# Side-chain requirements of a minibinder against a DUF2218 domain

A surface that mixes aromatic and aliphatic side chains with charged ones poses a double problem: a binder must cover the nonpolar groups while leaving the charges paired or solvated. The target here, a DUF2218 domain-containing protein from Micromonosporaceae, presented such a site.

Target sequence, possibly one domain of the protein: MPRSEAHVRTPRSRRHLTHLCEHFATAVPVKWTADQGLIDFGFGTCRIDATDDSLTLHADSDDDIGLARVEYLVGEHLERAGARESLAVDWQPAGG

Starting binder, 64 residues: MTMEEFIELRRRQIYASKVSDEAKADFERLARKWREAVAAGASEDEIAKRERDFSVWSHLVLLQ

A model of the two together, with the target as the first chain:
Amino acid sequence: MPRSEAHVRTPRSRRHLTHLCEHFATAVPVKWTADQGLIDFGFGTCRIDATDDSLTLHADSDDDIGLARVEYLVGEHLERAGARESLAVDWQPAGG
Amino acid sequence: MTMEEFIELRRRQIYASKVSDEAKADFERLARKWREAVAAGASEDEIAKRERDFSVWSHLVLLQ
């Protein structure tokens, strides 16, 4: 199962988690707490873990195309929301 | 609205937006996959999944 991760350092980690989850919850099933989120796009999922100073994104899908869709949607939104911080989301393959 | 009409509406929206060429290509792929599944007489469940994937992807791409 294709997987990737992105680690984003930000002092606004929990704020970004909440904003991501609220945004996607308008369209897909999402569950979240202050420190964890799970977004089910259907074609893939993104799990989010927040600490005081970082946000870790875990994308997975049944195929590489679905994985790229998750990466695009989550990464683009987070980069746009974090533009004032110059946030960059750099996805790395996560081996089995 | 029919699914064909919905696809055409979303096509106009996506091509008027600032989404990447890759996102446009993926949009056309999803529309093609749905049409192929309908033409092949795919199960109700498969067609519903393809319609959901199309709707979710195209909606969220436009919200970016």
């Amino acid at each position: 199962m294709p997987r990737s991760e992105a680690h984003v350092r930000t002092p606004r980690s929990r704020r970004h988690l909440t904003h991501l989850c609220e945004h996607f919850a308008t369209a897909v099933p999402v569950k979240w707490t202050a420190d964890q989120g799970l977004i089910d796009f259907g074609f893939g999922t993104c799990r989010i873990d927040a600490t005081d100073d970082s946000l870790t994104l875990h994308a997975d899908s049944d195929d590489d195309i679905g994985l790229a869709r998750v990466e695009y949607l989550v990464g683009e939104h987070l980069e746009r929301a974090g533009a004032r911080e110059s946030l960059a989301v750099d996805w790395q393959p996560a081996g089995g | 609205m029919t699914m064909e009409e919905f696809i055409e509406l979303r096509r106009r929206q996506i091509y008027a937006s600032k989404v990447s060429d890759e996102a446009k290509a993926d949009f056309e792929r999803l529309a093609r996959k749905w049409r192929e599944a309908v033409a092949a007489g795919a199960s109700e469940d498969e067609i519903a999944k393809r319609e959901r994937d199309f709707s979710v992807w195209s909606h969220l791409v436009l919200l970016q």

All structures and binding effects were computed and would need experimental confirmation. In the starting model, binder helix 3 lay against target Phe24, Phe41, Phe43, Tyr72 and Leu73, while helix 2 met target Ile65 and Arg69. Each binder mutant was compared with the parent sequence, meaning the best design up to that point.

## Arg52Ala

Binder Arg52, in helix 3, had no consistent target contact. The complex bearing Arg52Ala was predicted to be looser than that of the parent sequence. The mutant could not be placed reliably on the target, and the contacts offered no explanation.

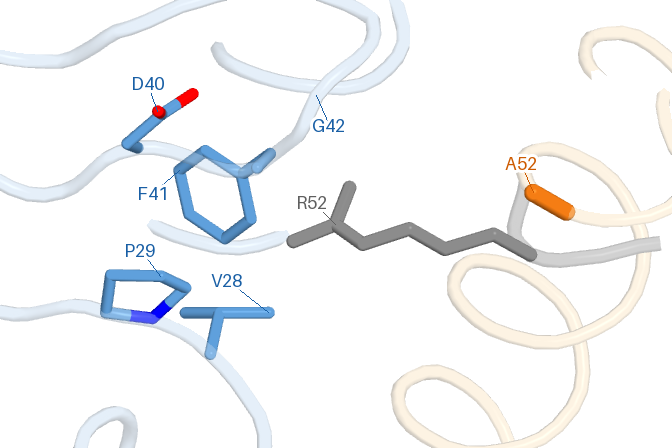
Arg52Ala near target Val28, Pro29 and Asp40, with the old side chain gray, the new one orange and target residues blue. These views use one predicted model apiece and draw its polar contacts as dashes; the discussion ignores those that don't recur across predictions.

## Val61Pro

Proline replaced Val61, a helix 3 residue that grazed target Tyr72 and Leu73. The computed outcome was a decline in binding. No dependable binding mode emerged, possibly because proline, lacking an amide hydrogen, disturbed the helix.

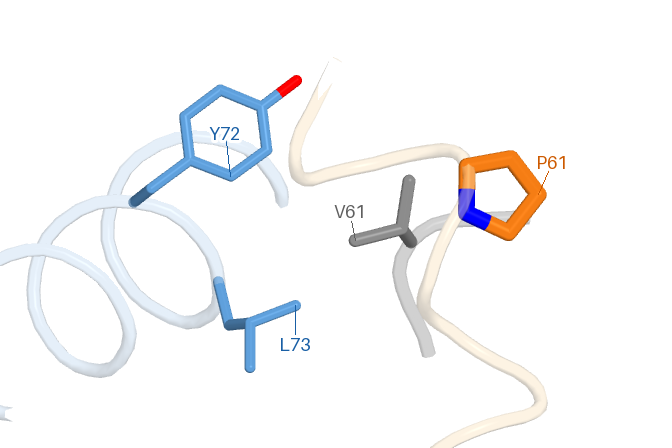
Val61Pro beside target Tyr72 and Leu73.

## Arg29Met

For Arg29Met, at a helix 2 position resting against target Ile65, the prediction was a loss of affinity. The mutant's placement was uncertain. Since methionine can also pack against isoleucine, arginine's charged end may have mattered.

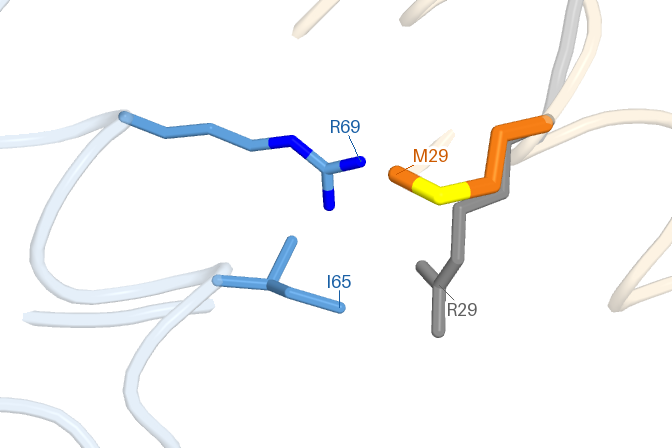
Arg29Met with target Ile65 and Arg69.

## Leu63His

Leu63, in the binder's C-terminal loop, brushed target His23 and Thr26. The Leu63His complex was predicted to be much tighter, and this mutant became the parent sequence. The new histidine touched target His23 only lightly, and binder Gln64 lost its hydrogen bond to the target Leu73 backbone. These contacts did not explain the gain, although a polar residue may have suited this peripheral position.

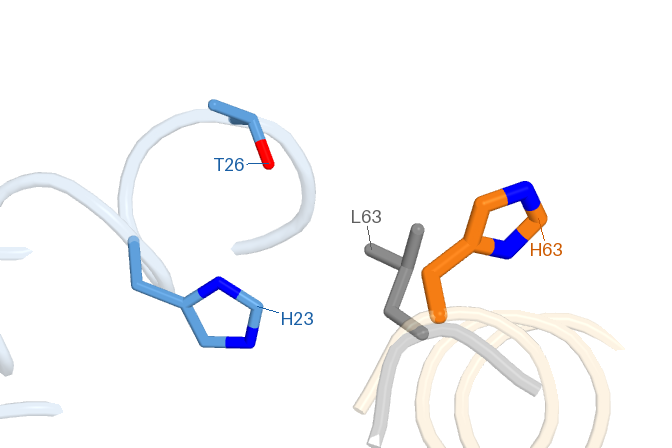
Leu63His beside target His23 and Thr26.

## Val56Met

Methionine was substituted for Val56, which packed from helix 3 against target Val28 and Phe43. Modelled binding declined sharply. No reliable complex was obtained, suggesting that the longer side chain did not fit the space valine had occupied.

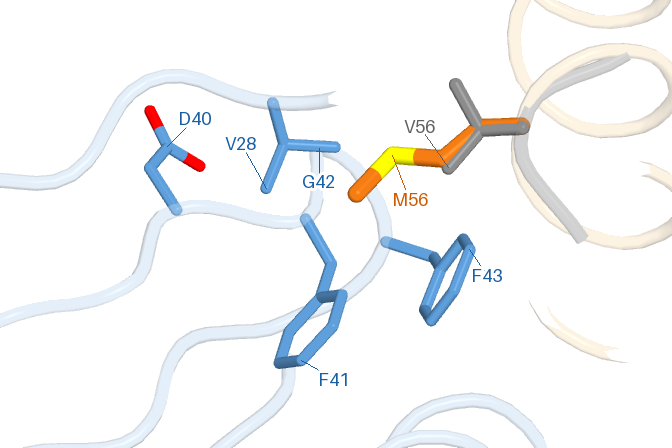
Val56Met, overlaid on the earlier design's pose, with target Val28, Phe41 and Phe43.

## Val61Gly

Val61Gly removed the binder side chain that skimmed target Tyr72 and Leu73. A large loss of affinity was predicted, and the bound orientation was unresolved. Glycine and proline both destabilize helices, so the two results at this position may have reflected a need for a regular backbone.

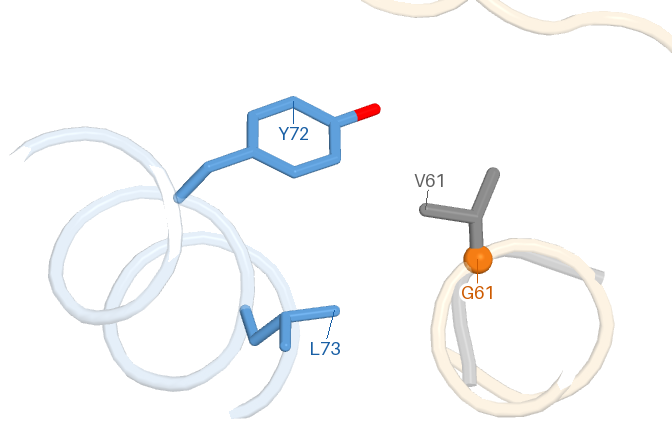
Val61Gly, overlaid on the earlier design's pose, with target Tyr72 and Leu73.

## Leu60Phe

Leu60, in binder helix 3, sat among target Phe24, Ala27, Phe41 and Leu73. The complex bearing Leu60Phe was predicted to be far tighter, and the mutation joined Leu63His in the parent sequence. The ring gave up target Phe41 but kept the other partners and reached target His23 and Val28. The backbone hydrogen bond of binder Gln64 also moved from target Arg80 to His77. A broad aromatic side chain probably filled this largely nonpolar patch more completely.

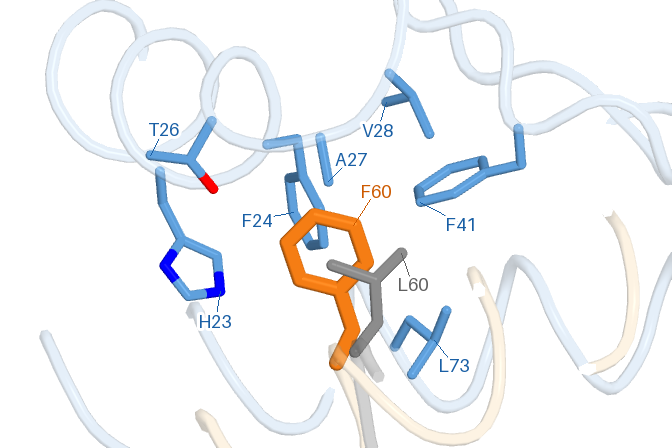
Leu60Phe among target His23, Phe24, Ala27, Val28, Phe41 and Leu73.

## Asp53Gln

Asp53, lying against target Phe43 from binder helix 3, was changed to glutamine. Computed binding fell steeply. Gln53 still met that ring, but binder Trp57 no longer did, and binder Gln64 lost its hydrogen bond to target His77. The longer, neutral side chain may have altered how the helix was seated.

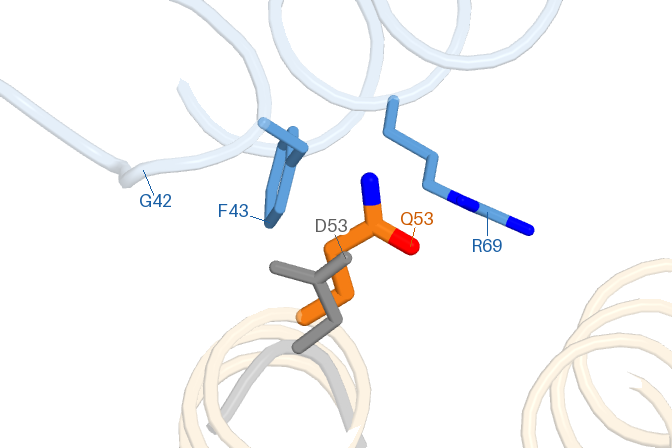
Asp53Gln with target Gly42, Phe43 and Arg69.

## Leu30Asp

For Leu30Asp, which replaced a helix 2 leucine packed against target Arg69, the predicted outcome was reduced affinity. Asp30 nevertheless formed a salt bridge with that arginine, and binder Arg29 no longer held a like charge near it. Lost nonpolar packing and the cost of desolvating a carboxylate plausibly outweighed both benefits.

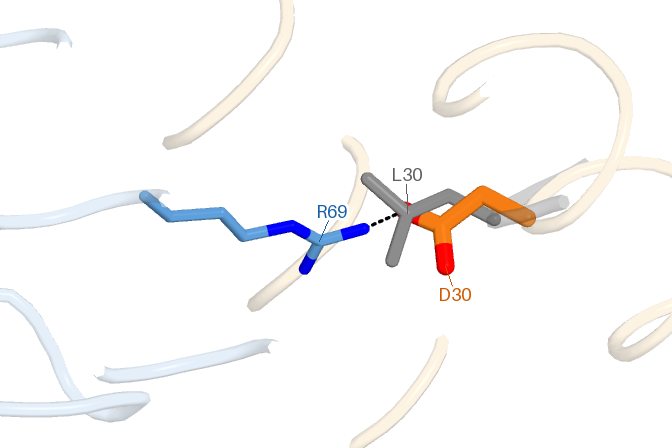
Leu30Asp beside target Arg69.

## Ala23Val

Ala23, in binder helix 2, contacted target Tyr72. With Ala23Val the complex was expected to be tighter, and the mutation was carried forward. Valine met the same tyrosine, and its additional carbon atoms probably covered more of the ring.

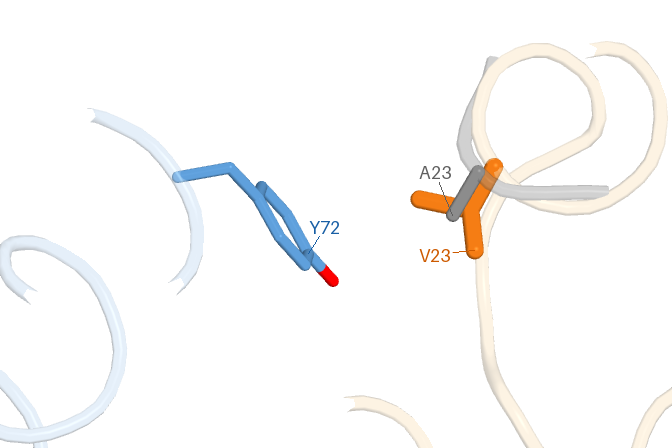
Ala23Val beside target Tyr72.

## Phe6Lys

Lysine replaced Phe6, a helix 1 residue without persistent target contacts. Predicted binding improved, and this mutant became the parent sequence. Lys6 likewise had no steady partner on the target, while binder Trp57 lost its packing against target Phe43. The contacts left the improvement unexplained.

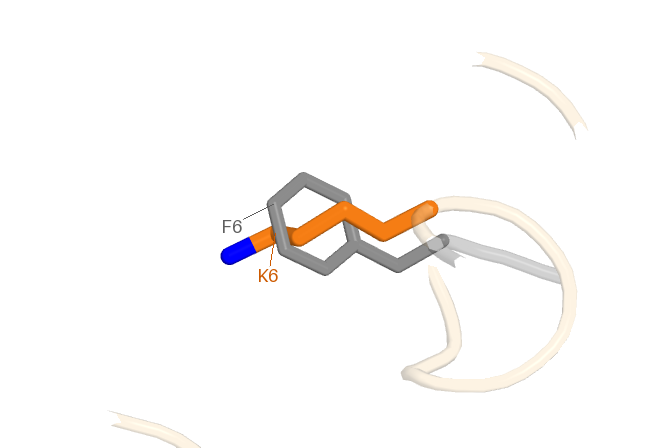
Phe6Lys, with no target residue near enough to be drawn.

## Asp26Gln

Asp26Gln neutralized a helix 2 residue that formed a salt bridge with target Arg69. The prediction was a large loss of affinity. Gln26 made only glancing contact with target Ala68 and Arg69, and the backbone hydrogen bonds from binder His63 to target His23 and from binder Gln64 to target His77 disappeared. The charge pair may therefore have helped to align the whole binder.

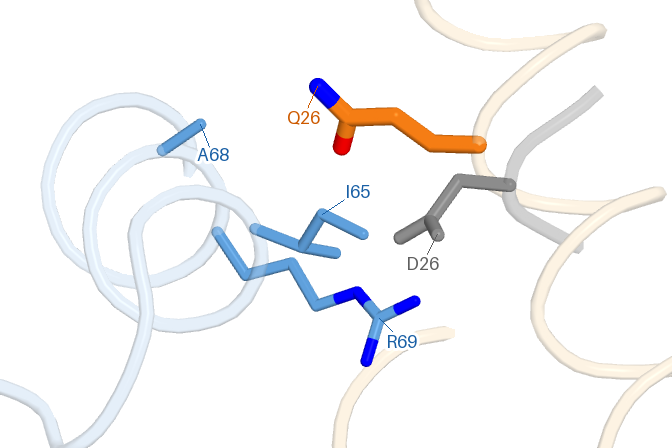
Asp26Gln with target Ile65, Ala68 and Arg69.

## Phe60His

Binder Phe60 nestled against target His23, Phe24, Ala27, Val28 and Leu73. The Phe60His complex was predicted to be much looser than that of the parent sequence, and its geometry was uncertain. Histidine is smaller and more polar, so the position apparently needed nonpolar bulk beyond an aromatic ring alone.

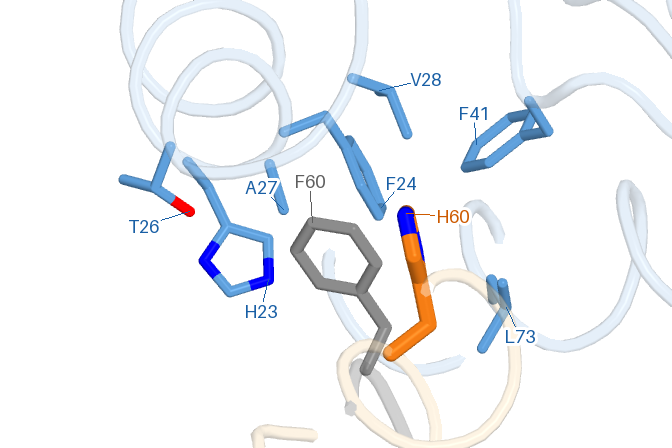
Phe60His, overlaid on the earlier design's pose, with target His23, Phe24, Ala27, Val28 and Leu73.

## Arg35Gln

Glutamine was introduced in place of Arg35, a helix 2 residue with no lasting target contact. Computed binding was essentially unchanged, and the parent sequence was retained. Gln35 also stayed out of the interface, consistent with a tolerant position.

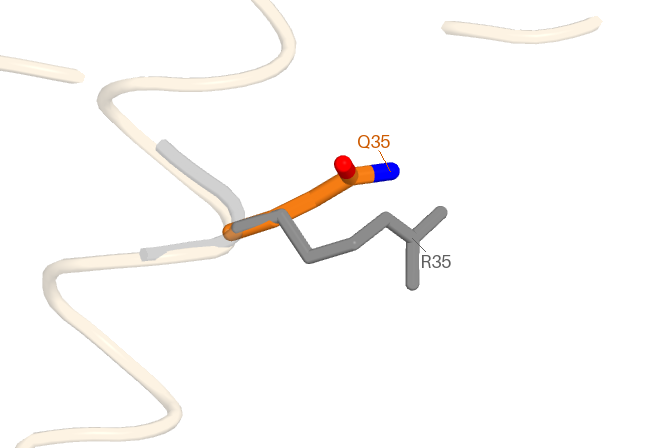
Arg35Gln, with no target residue within drawing distance.

## Arg52Pro

In the parent sequence at this stage, binder Arg52 hydrogen-bonded to the backbone of target Asp40. For Arg52Pro, a large drop in affinity was predicted, with no well-defined bound arrangement. Proline could not supply that bond and probably distorted helix 3. Helix-friendly alanine had also been unfavorable, suggesting a role for the arginine itself.

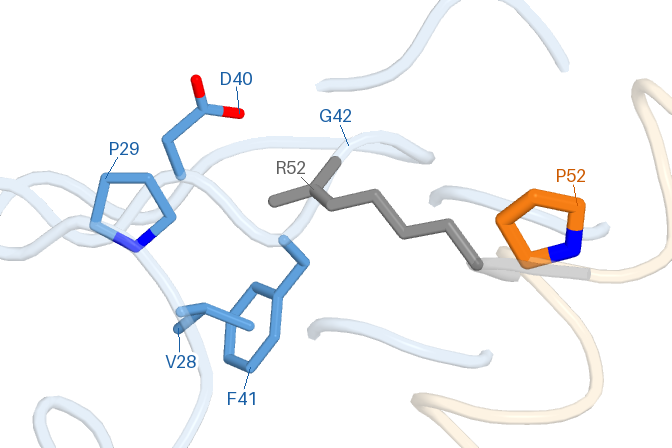
Arg52Pro near target Val28, Pro29, Asp40, Phe41 and Gly42.

## Gln64Leu

The binder's terminal Gln64 leaned on target Arg80 and hydrogen-bonded through its backbone to target His77. The Gln64Leu complex was predicted to be about as tight as that of the parent sequence, and the mutation was not kept. Leucine preserved both interactions and added packing against target Tyr72, Leu73 and Glu76. Such contacts may be worth little at a mobile chain end.

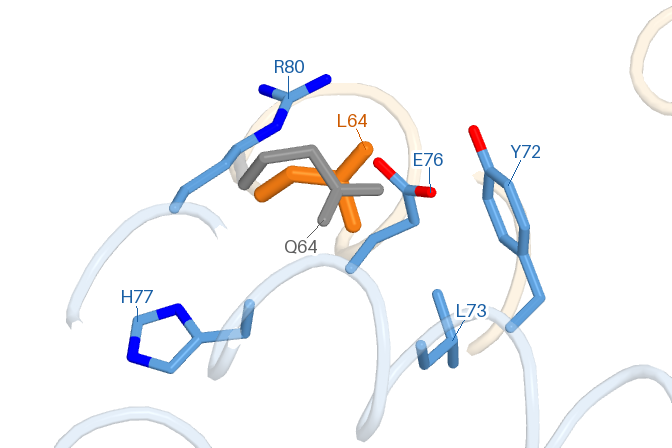
Gln64Leu with target Tyr72, Leu73, Glu76, His77 and Arg80.

## Phe6Lys/Ala23Val/Leu60Phe/Leu63His

The best design of the series carried these four mutations. Its interface was modelled with confidence, and it was predicted to bind far better than the starting binder.

Final sequence: MTMEEKIELRRRQIYASKVSDEVKADFERLARKWREAVAAGASEDEIAKRERDFSVWSHFVLHQ

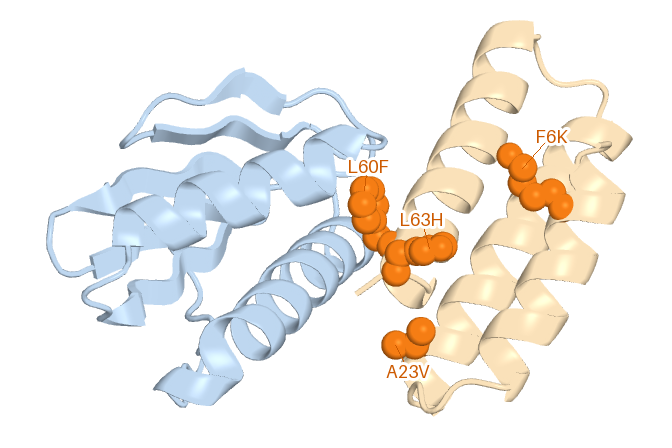
The whole final complex, with the target pale blue, the binder pale orange and side chains differing from the start as orange spheres.

The predictions favored a nonpolar core on binder helix 3: phenylalanine at 60 for the patch around target Phe24, compact valine at 56 against target Val28 and Phe43, and Trp57, which was never varied, across target Arg69, Tyr72 and Leu73. On helix 2, they favored valine at 23 against target Tyr72, with aspartate at 26 pairing with target Arg69 and leucine at 30 packing against it. Around this core, binder Arg29, Arg52, Asp53 and His63 were preferred to the alternatives tried, as was Lys6 away from the interface.

The predictions argued against proline or glycine in helix 3, a longer side chain at 56, polar replacements at 30 or 60, and exchanging the aspartate at 26 or 53 for a neutral amide.